# Designing a minibinder for the RepA N-terminus

The target is the N-terminus of replication initiator protein A (RepA) from Bacillota.

Target sequence: MFYKVPKALFTEEKYRSVSTDAKMLYGLLLDRMHLSAKNGWTDKQGRVYQFFTVKEARDKLRFGHEKICKLFSELERADLIVRKRQGQGKPSIIYLKKF

Starting minibinder, 92 residues: SRRRLKRRIRRLRREVLEAARRRAPPSELARLLREALRALREAGSKFSAHIKRQIRNLIRYIEEGDEESYEDELYGHAAHVAELLEEELNAQ

Every structure and every effect on binding described here comes from computation, and none has been measured.

## Round 1: Arg34 to Glu

Changing the binder's Arg34 to Glu, in helix 2, leaves the design level with the starting one in the prediction. Neither side chain makes a lasting contact with the target, which probably explains why reversing the charge matters so little. The starting design remains the parent, meaning the best design so far and the one on which the next substitution is made.

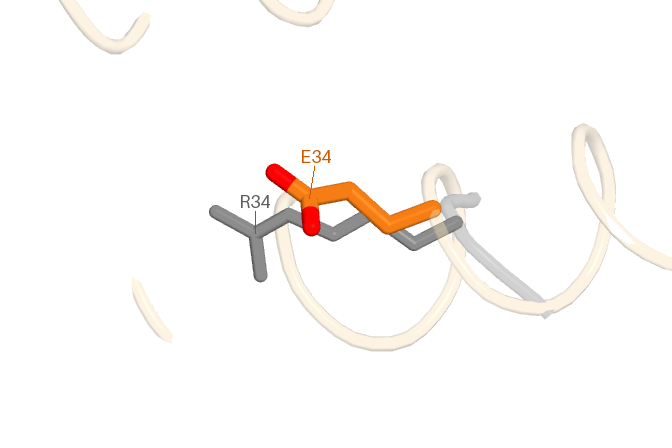
Arg34 to Glu, with the old side chain in gray and the new one in orange; target residues, blue in these close-ups, are too far away to appear here. Only one of the repeated predictions is pictured each time, with dashes for its possible hydrogen bonds; only those that persist from model to model count as bonds in the text.

## Round 2: Gly76 to Asn

The substitution Gly76 to Asn, in helix 4, comes out far ahead in the prediction. Glycine has no side chain and only grazes the target's Phe51 and Pro91, whereas asparagine rests against both. A likely reading is that it fills space left empty beside these two rings. Replacing a flexible glycine may also steady the helix.

Elsewhere, binder Arg21 no longer sits near the like charge of target Lys90, and the backbone of binder Glu68 loses a hydrogen bond to target Arg32. The Asn76 design becomes the parent.

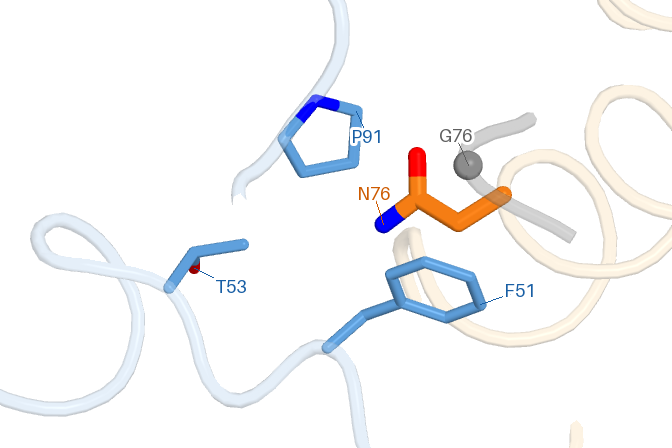
Gly76 to Asn, beside the target's Phe51, Thr53 and Pro91.

## Round 3: His80 to Phe

One turn along helix 4, His80 to Phe puts the design behind the parent in the prediction. Histidine lies against the target's Tyr49 and Phe51. Phenylalanine keeps both contacts and also reaches target Gln86 and Ile93, so lost packing cannot explain the result. The site may prefer a smaller, more polar ring. His80 stays.

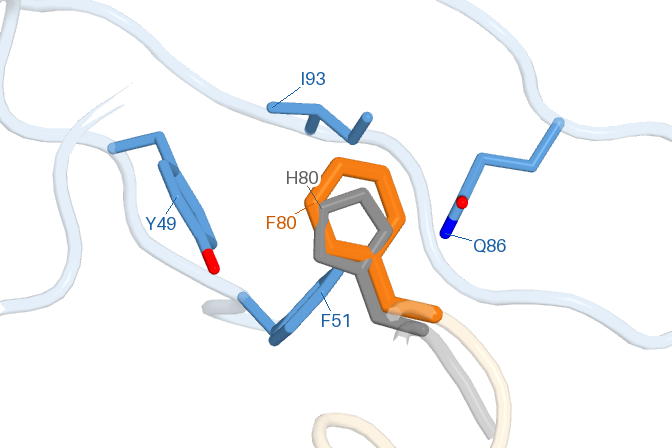
His80 to Phe, among the target's Tyr49, Phe51, Gln86 and Ile93.

## Round 4: Glu68 to Leu, Glu73 to Arg, His80 to Asn

This round combines Glu68 to Leu, in the loop before helix 4, with Glu73 to Arg and His80 to Asn in the helix itself, and it falls far behind in the prediction. Binder Glu73 forms a salt bridge with target Arg32. Arginine in its place pairs with target Glu56, but also presses a positive charge against Arg32, a plausible source of trouble.

Binder Asn80 trades ring packing on target Tyr49 for a hydrogen bond, and Leu68 loses the glutamate's faint touch on target Leu35. Also gone are the hydrogen bond from binder Gln54 to Tyr49 and the contact of binder Tyr61 with target Asn39. The blame cannot be assigned to one substitution, and none is kept.

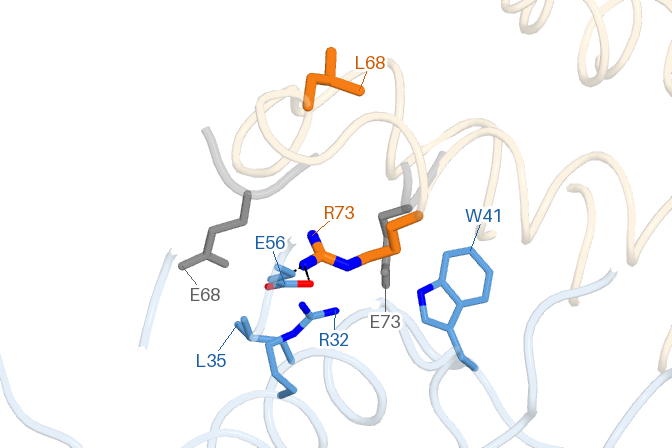
Glu73 to Arg and Glu68 to Leu, with the target's Arg32, Leu35, Trp41 and Glu56.

## Round 5: Arg60 to Trp, Glu73 to Asp, Asn76 to Gln

With Arg60 to Trp in helix 3, plus Glu73 to Asp and Asn76 to Gln in helix 4, the design comes out behind in the prediction. Position 60 has no stable target contact either way. Asp73 preserves the salt bridge to target Arg32, while Gln76 stays on target Phe51 but leaves Pro91. The binder's Asp72 also ends up against target Glu56, bringing negative charges together. The lost packing or the repulsion could contribute, but this round cannot separate them. The parent is unchanged.

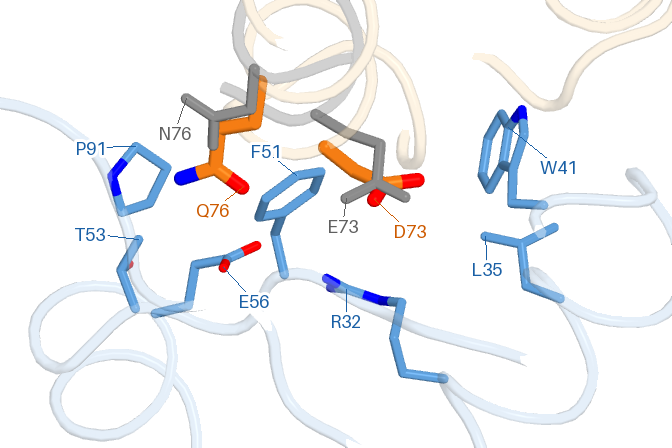
Glu73 to Asp and Asn76 to Gln, near target residues including Arg32, Phe51, Glu56 and Pro91.

## Round 6: His77 to Asn

On its own, His77 to Asn in helix 4 lands far behind in the prediction. The histidine nestles among the target's aromatic Trp41, Tyr49 and Phe51, and hydrogen bonds to Trp41. Asparagine still touches Trp41 and Phe51, but loses that bond and the Tyr49 contact. A new salt bridge from binder Glu88 to target Lys44 does not compensate. Histidine seems to suit this cluster by offering a flat ring with polar edges, and it is retained.

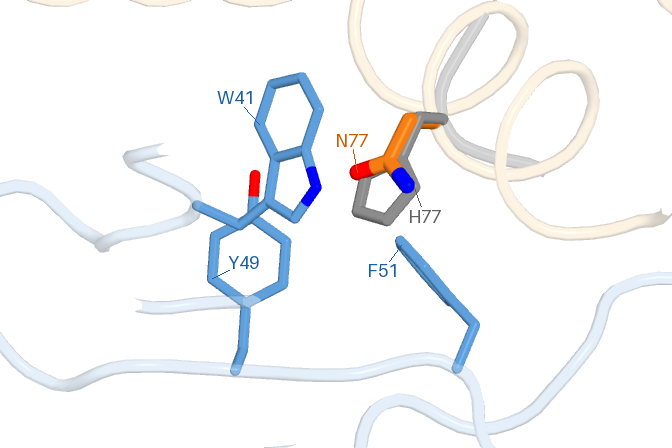
His77 to Asn, next to the target's Trp41, Tyr49 and Phe51.

## Round 7: His50 to Tyr, Glu83 to Asp, Leu84 to Val

Together, His50 to Tyr in helix 3 and Glu83 to Asp and Leu84 to Val in helix 4 come out ahead in the prediction. His50 leans on Asp43 and Lys44 in a target loop. The longer tyrosine holds on to both, and also lies against target Thr42 and hydrogen bonds to its backbone.

Asp83 maintains the salt bridge that glutamate makes with target Lys90, and Val84 just brushes target Lys44, where leucine has no regular contact. Binder Gln54 loses its hydrogen bond to target Tyr49. Tyr50 shows the clearest structural gain, but it is not tested alone, so the credit belongs to the set. All three pass into the new parent.

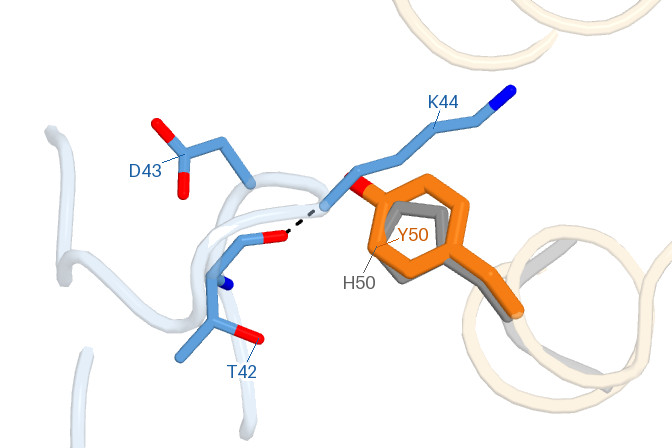
His50 to Tyr, alongside the target's Thr42, Asp43 and Lys44.

## Round 8: Leu58 to Trp

The prediction places Leu58 to Trp, in helix 3, far behind the parent. Both side chains contact the target's Trp41, but with tryptophan present, binder His77 loses its hydrogen bond to that residue. Binder Asn57 meanwhile gains one to the backbone of target Gly40. The bulky double ring may disturb how the neighboring side chains fit around Trp41. Leu58 is kept.

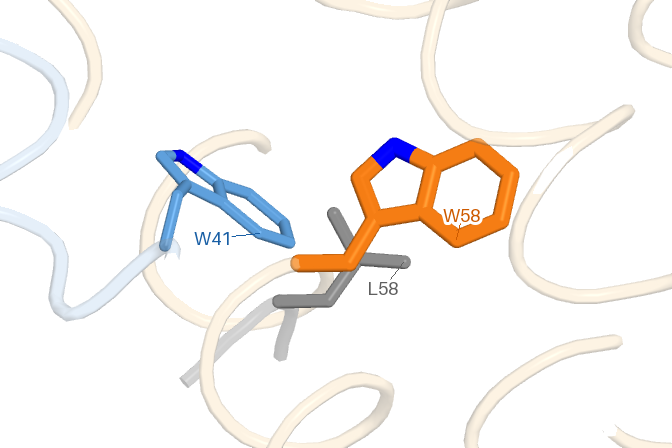
Leu58 to Trp, beside the target's Trp41.

## Round 9: Asn76 to Ala, His80 to Phe, Asp83 to Glu

Three helix 4 substitutions, Asn76 to Ala, His80 to Phe and Asp83 to Glu, leave the design far behind in the prediction. Ala76 still meets the target's Phe51 and Pro91, and Glu83 still pairs with target Lys90. Phe80 keeps target Tyr49 but exchanges Phe51 for Ile93. Since His80 to Phe trails on its own in round 3, it is a reasonable suspect, though the other two may add to the loss. The parent stands.

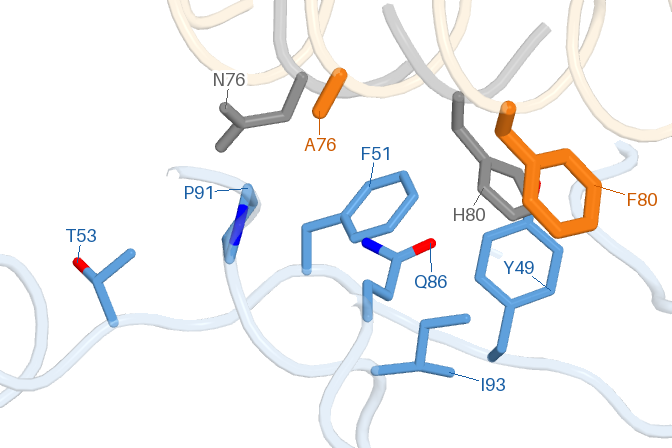
His80 to Phe and Asn76 to Ala, with target residues including Tyr49, Phe51, Pro91 and Ile93.

## Round 10: Leu58 to Met

Back in helix 3, Leu58 to Met comes out far behind in the prediction. Unlike leucine, methionine fails to settle on the target's Trp41. That tryptophan also loses its packing with binder Asn57 and its hydrogen bond with binder His77, although binder Glu73 now touches it. With round 8, this suggests that being hydrophobic is not enough here, and that leucine's compact, branched shape supports the local fit. Leucine stays.

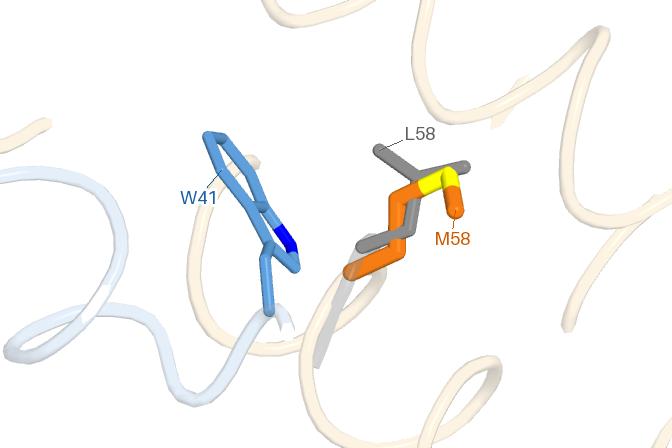
Leu58 to Met, shown with the target's Trp41.

## Round 11: Asn57 to Glu, Tyr61 to Gln, Glu73 to Asp

Pairing Asn57 to Glu and Tyr61 to Gln in helix 3 with Glu73 to Asp in helix 4 sends the design far behind in the prediction. In the parent, Asn57 and Tyr61 both lie against target Trp41. Glu57 hardly reaches it, and Gln61 offers a hydrogen bond in place of an aromatic surface. Asp73 keeps the bridge to target Arg32 but sits near the like charge of target Glu56.

Binder His77 loses its bond to Trp41, and binder His80 leaves target Tyr49. New contacts from the binder's Arg53 and Gln54 to the Trp41 loop do not rescue the design. Poorer packing on the target's aromatics is one possible cause, and all three substitutions are dropped.

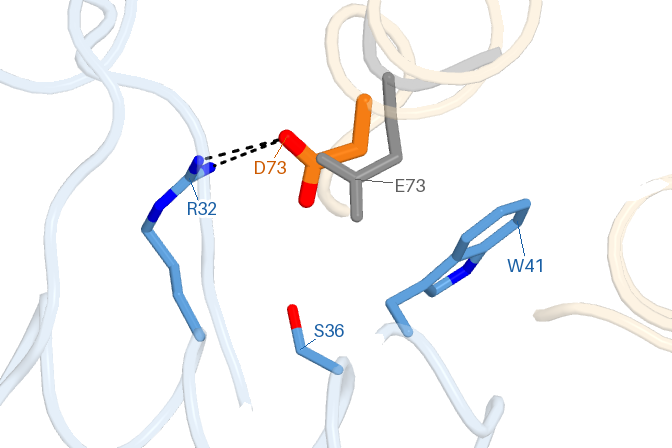
Glu73 to Asp, near the target's Arg32, Ser36 and Trp41.

## Round 12: Glu73 to Leu

The single substitution Glu73 to Leu, in helix 4, moves ahead in the prediction. The salt bridge to target Arg32 disappears, and leucine instead packs against both Arg32 and target Trp41. Arginine has a hydrocarbon stem beneath its charged tip, so next to a tryptophan it can plausibly form part of a greasy patch.

Binder Asn57 shifts from Trp41 to target Asn39, hydrogen bonding to the backbone of Asn39 and Gly40. Binder Leu58 loses its packing on Trp41 and binder His77 its hydrogen bond to it, so neither contact appears indispensable. Leu73 joins the parent.

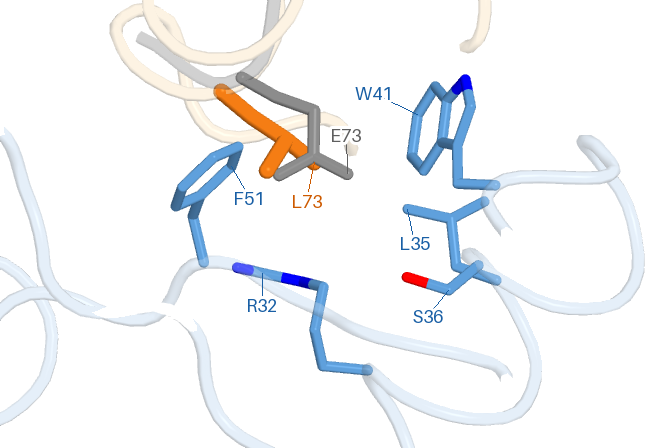
Glu73 to Leu, among the target's Arg32, Leu35, Ser36, Trp41 and Phe51.

## Round 13: Tyr50 to Phe, Gln54 to Phe, Glu88 to Leu

A design carrying Tyr50 to Phe and Gln54 to Phe in helix 3, and Glu88 to Leu in helix 4, ends up far behind in the prediction. It cannot be placed reliably on the target, so its contacts are unknown. In the parent, Tyr50 and Gln54 hydrogen bond to the backbone of target Thr42 and Gly40 respectively, while Glu88 only skims target Lys44. Phenylalanine side chains can make neither bond, which may loosen the modelled hold on this loop, although no substitution is isolated. None carries forward.

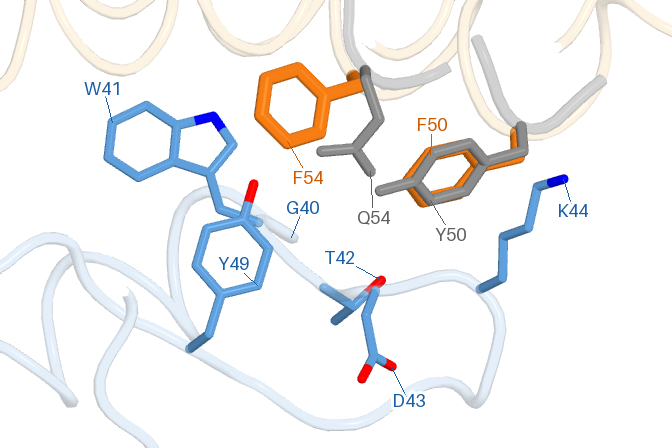
Tyr50 to Phe and Gln54 to Phe, with the target's Gly40 through Lys44 and Tyr49.

## Round 14: Glu64 to Arg, Tyr70 to Trp, Glu88 to Asp

Glu64 to Arg in helix 3, Tyr70 to Trp in the following loop and Glu88 to Asp in helix 4 roughly tie with the parent in the prediction. Arg64 hydrogen bonds to target Asn39 but lies against the positive target Lys38, which glutamate scarcely reaches. Trp70 rests on target Lys55 and Glu56, giving up tyrosine's hydrogen bonds to target Lys55 and Asp59. Asp88 gains a salt bridge to target Lys44. These changes may cancel, or each may matter little. The parent is retained.

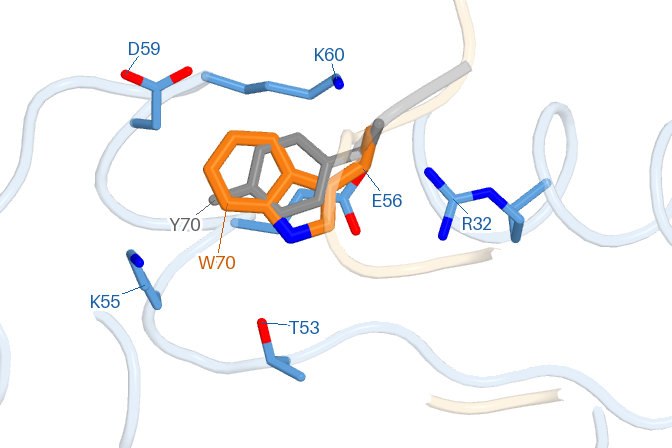
Tyr70 to Trp, near target residues including Lys55, Glu56 and Asp59.

## Round 15: Tyr70 to Arg

In the same loop, Tyr70 to Arg comes out about even in the prediction. Tyrosine's hydrogen bonds to the target's Lys55 and Asp59 vanish, as does its packing on Glu56, and arginine makes only glancing contact with target Leu35. Losing so much at no evident cost suggests that these contacts add little to predicted binding. Tyr70 remains.

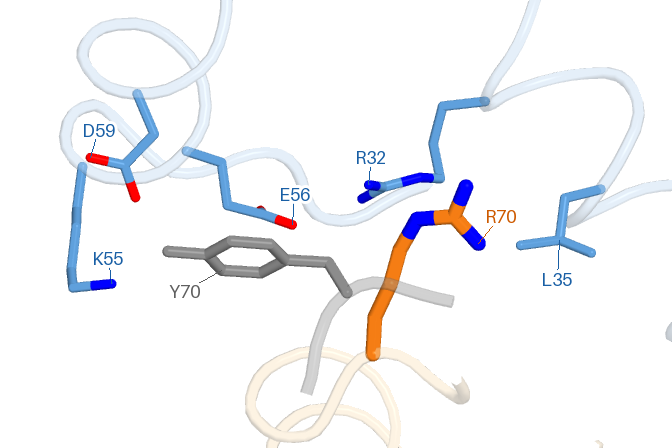
Tyr70 to Arg, with the target's Arg32, Leu35, Lys55, Glu56 and Asp59.

## Round 16: Leu73 to Ile

With Leu73 to Ile in helix 4, the prediction is essentially unchanged. Isoleucine covers the target's Arg32 and Trp41 as leucine does, and adds target Leu35 without clear benefit. The patch seems to accept either branched hydrophobic side chain, and the parent keeps Leu73.

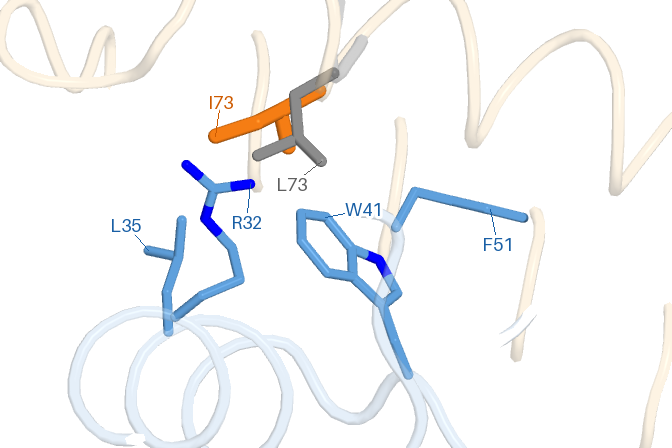
Leu73 to Ile, beside the target's Arg32, Leu35, Trp41 and Phe51.

## The best design

The best design overall is the parent from round 12, which carries His50 to Tyr, Glu73 to Leu, Gly76 to Asn, Glu83 to Asp and Leu84 to Val. It comes out far ahead of the starting design in the prediction, and its interface is modelled with confidence.

Final sequence: SRRRLKRRIRRLRREVLEAARRRAPPSELARLLREALRALREAGSKFSAYIKRQIRNLIRYIEEGDEESYEDLLYNHAAHVADVLEEELNAQ

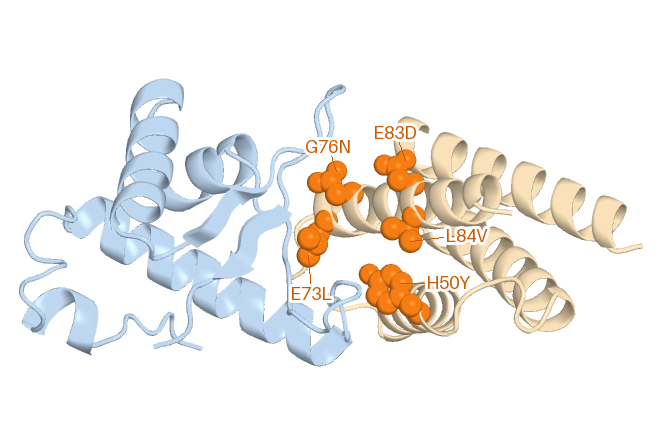
The whole final complex, with the target in pale blue, the binder in pale orange and the side chains that differ from the start as orange spheres.

## What this target wants from a binder

The predictions favor a binder whose helix 4 covers the target's Trp41, Tyr49 and Phe51. That means leucine or isoleucine at binder position 73, against target Arg32 and Trp41, and asparagine at 76, against target Phe51 and Pro91. Histidines at binder positions 77 and 80 supply small polar rings for the aromatic cluster, with His77 hydrogen bonding to target Tyr49 in the final model. An acidic residue at binder position 83 pairs with target Lys90.

On helix 3, they favor side chains that can hydrogen bond to the backbone of the target loop from Asn39 to Thr42, as the binder's Tyr50, Gln54 and Asn57 do, with Tyr61 lying on target Asn39 and Trp41. The support for these four comes from modelled contacts and combined substitutions. Leucine is preferred at binder position 58, even though it no longer packs on Trp41 in the final model. Binder positions 34 and 70 tolerate the changes tried.

The predictions argue against glycine at binder position 76, asparagine at 77, phenylalanine at 80, and tryptophan or methionine at 58. Less directly, they warn against putting a positive charge beside target Arg32 or stripping the polar groups from binder positions 50 and 54. Across this surface, the shape and chemistry of a side chain appear to matter more than how many residues it touches.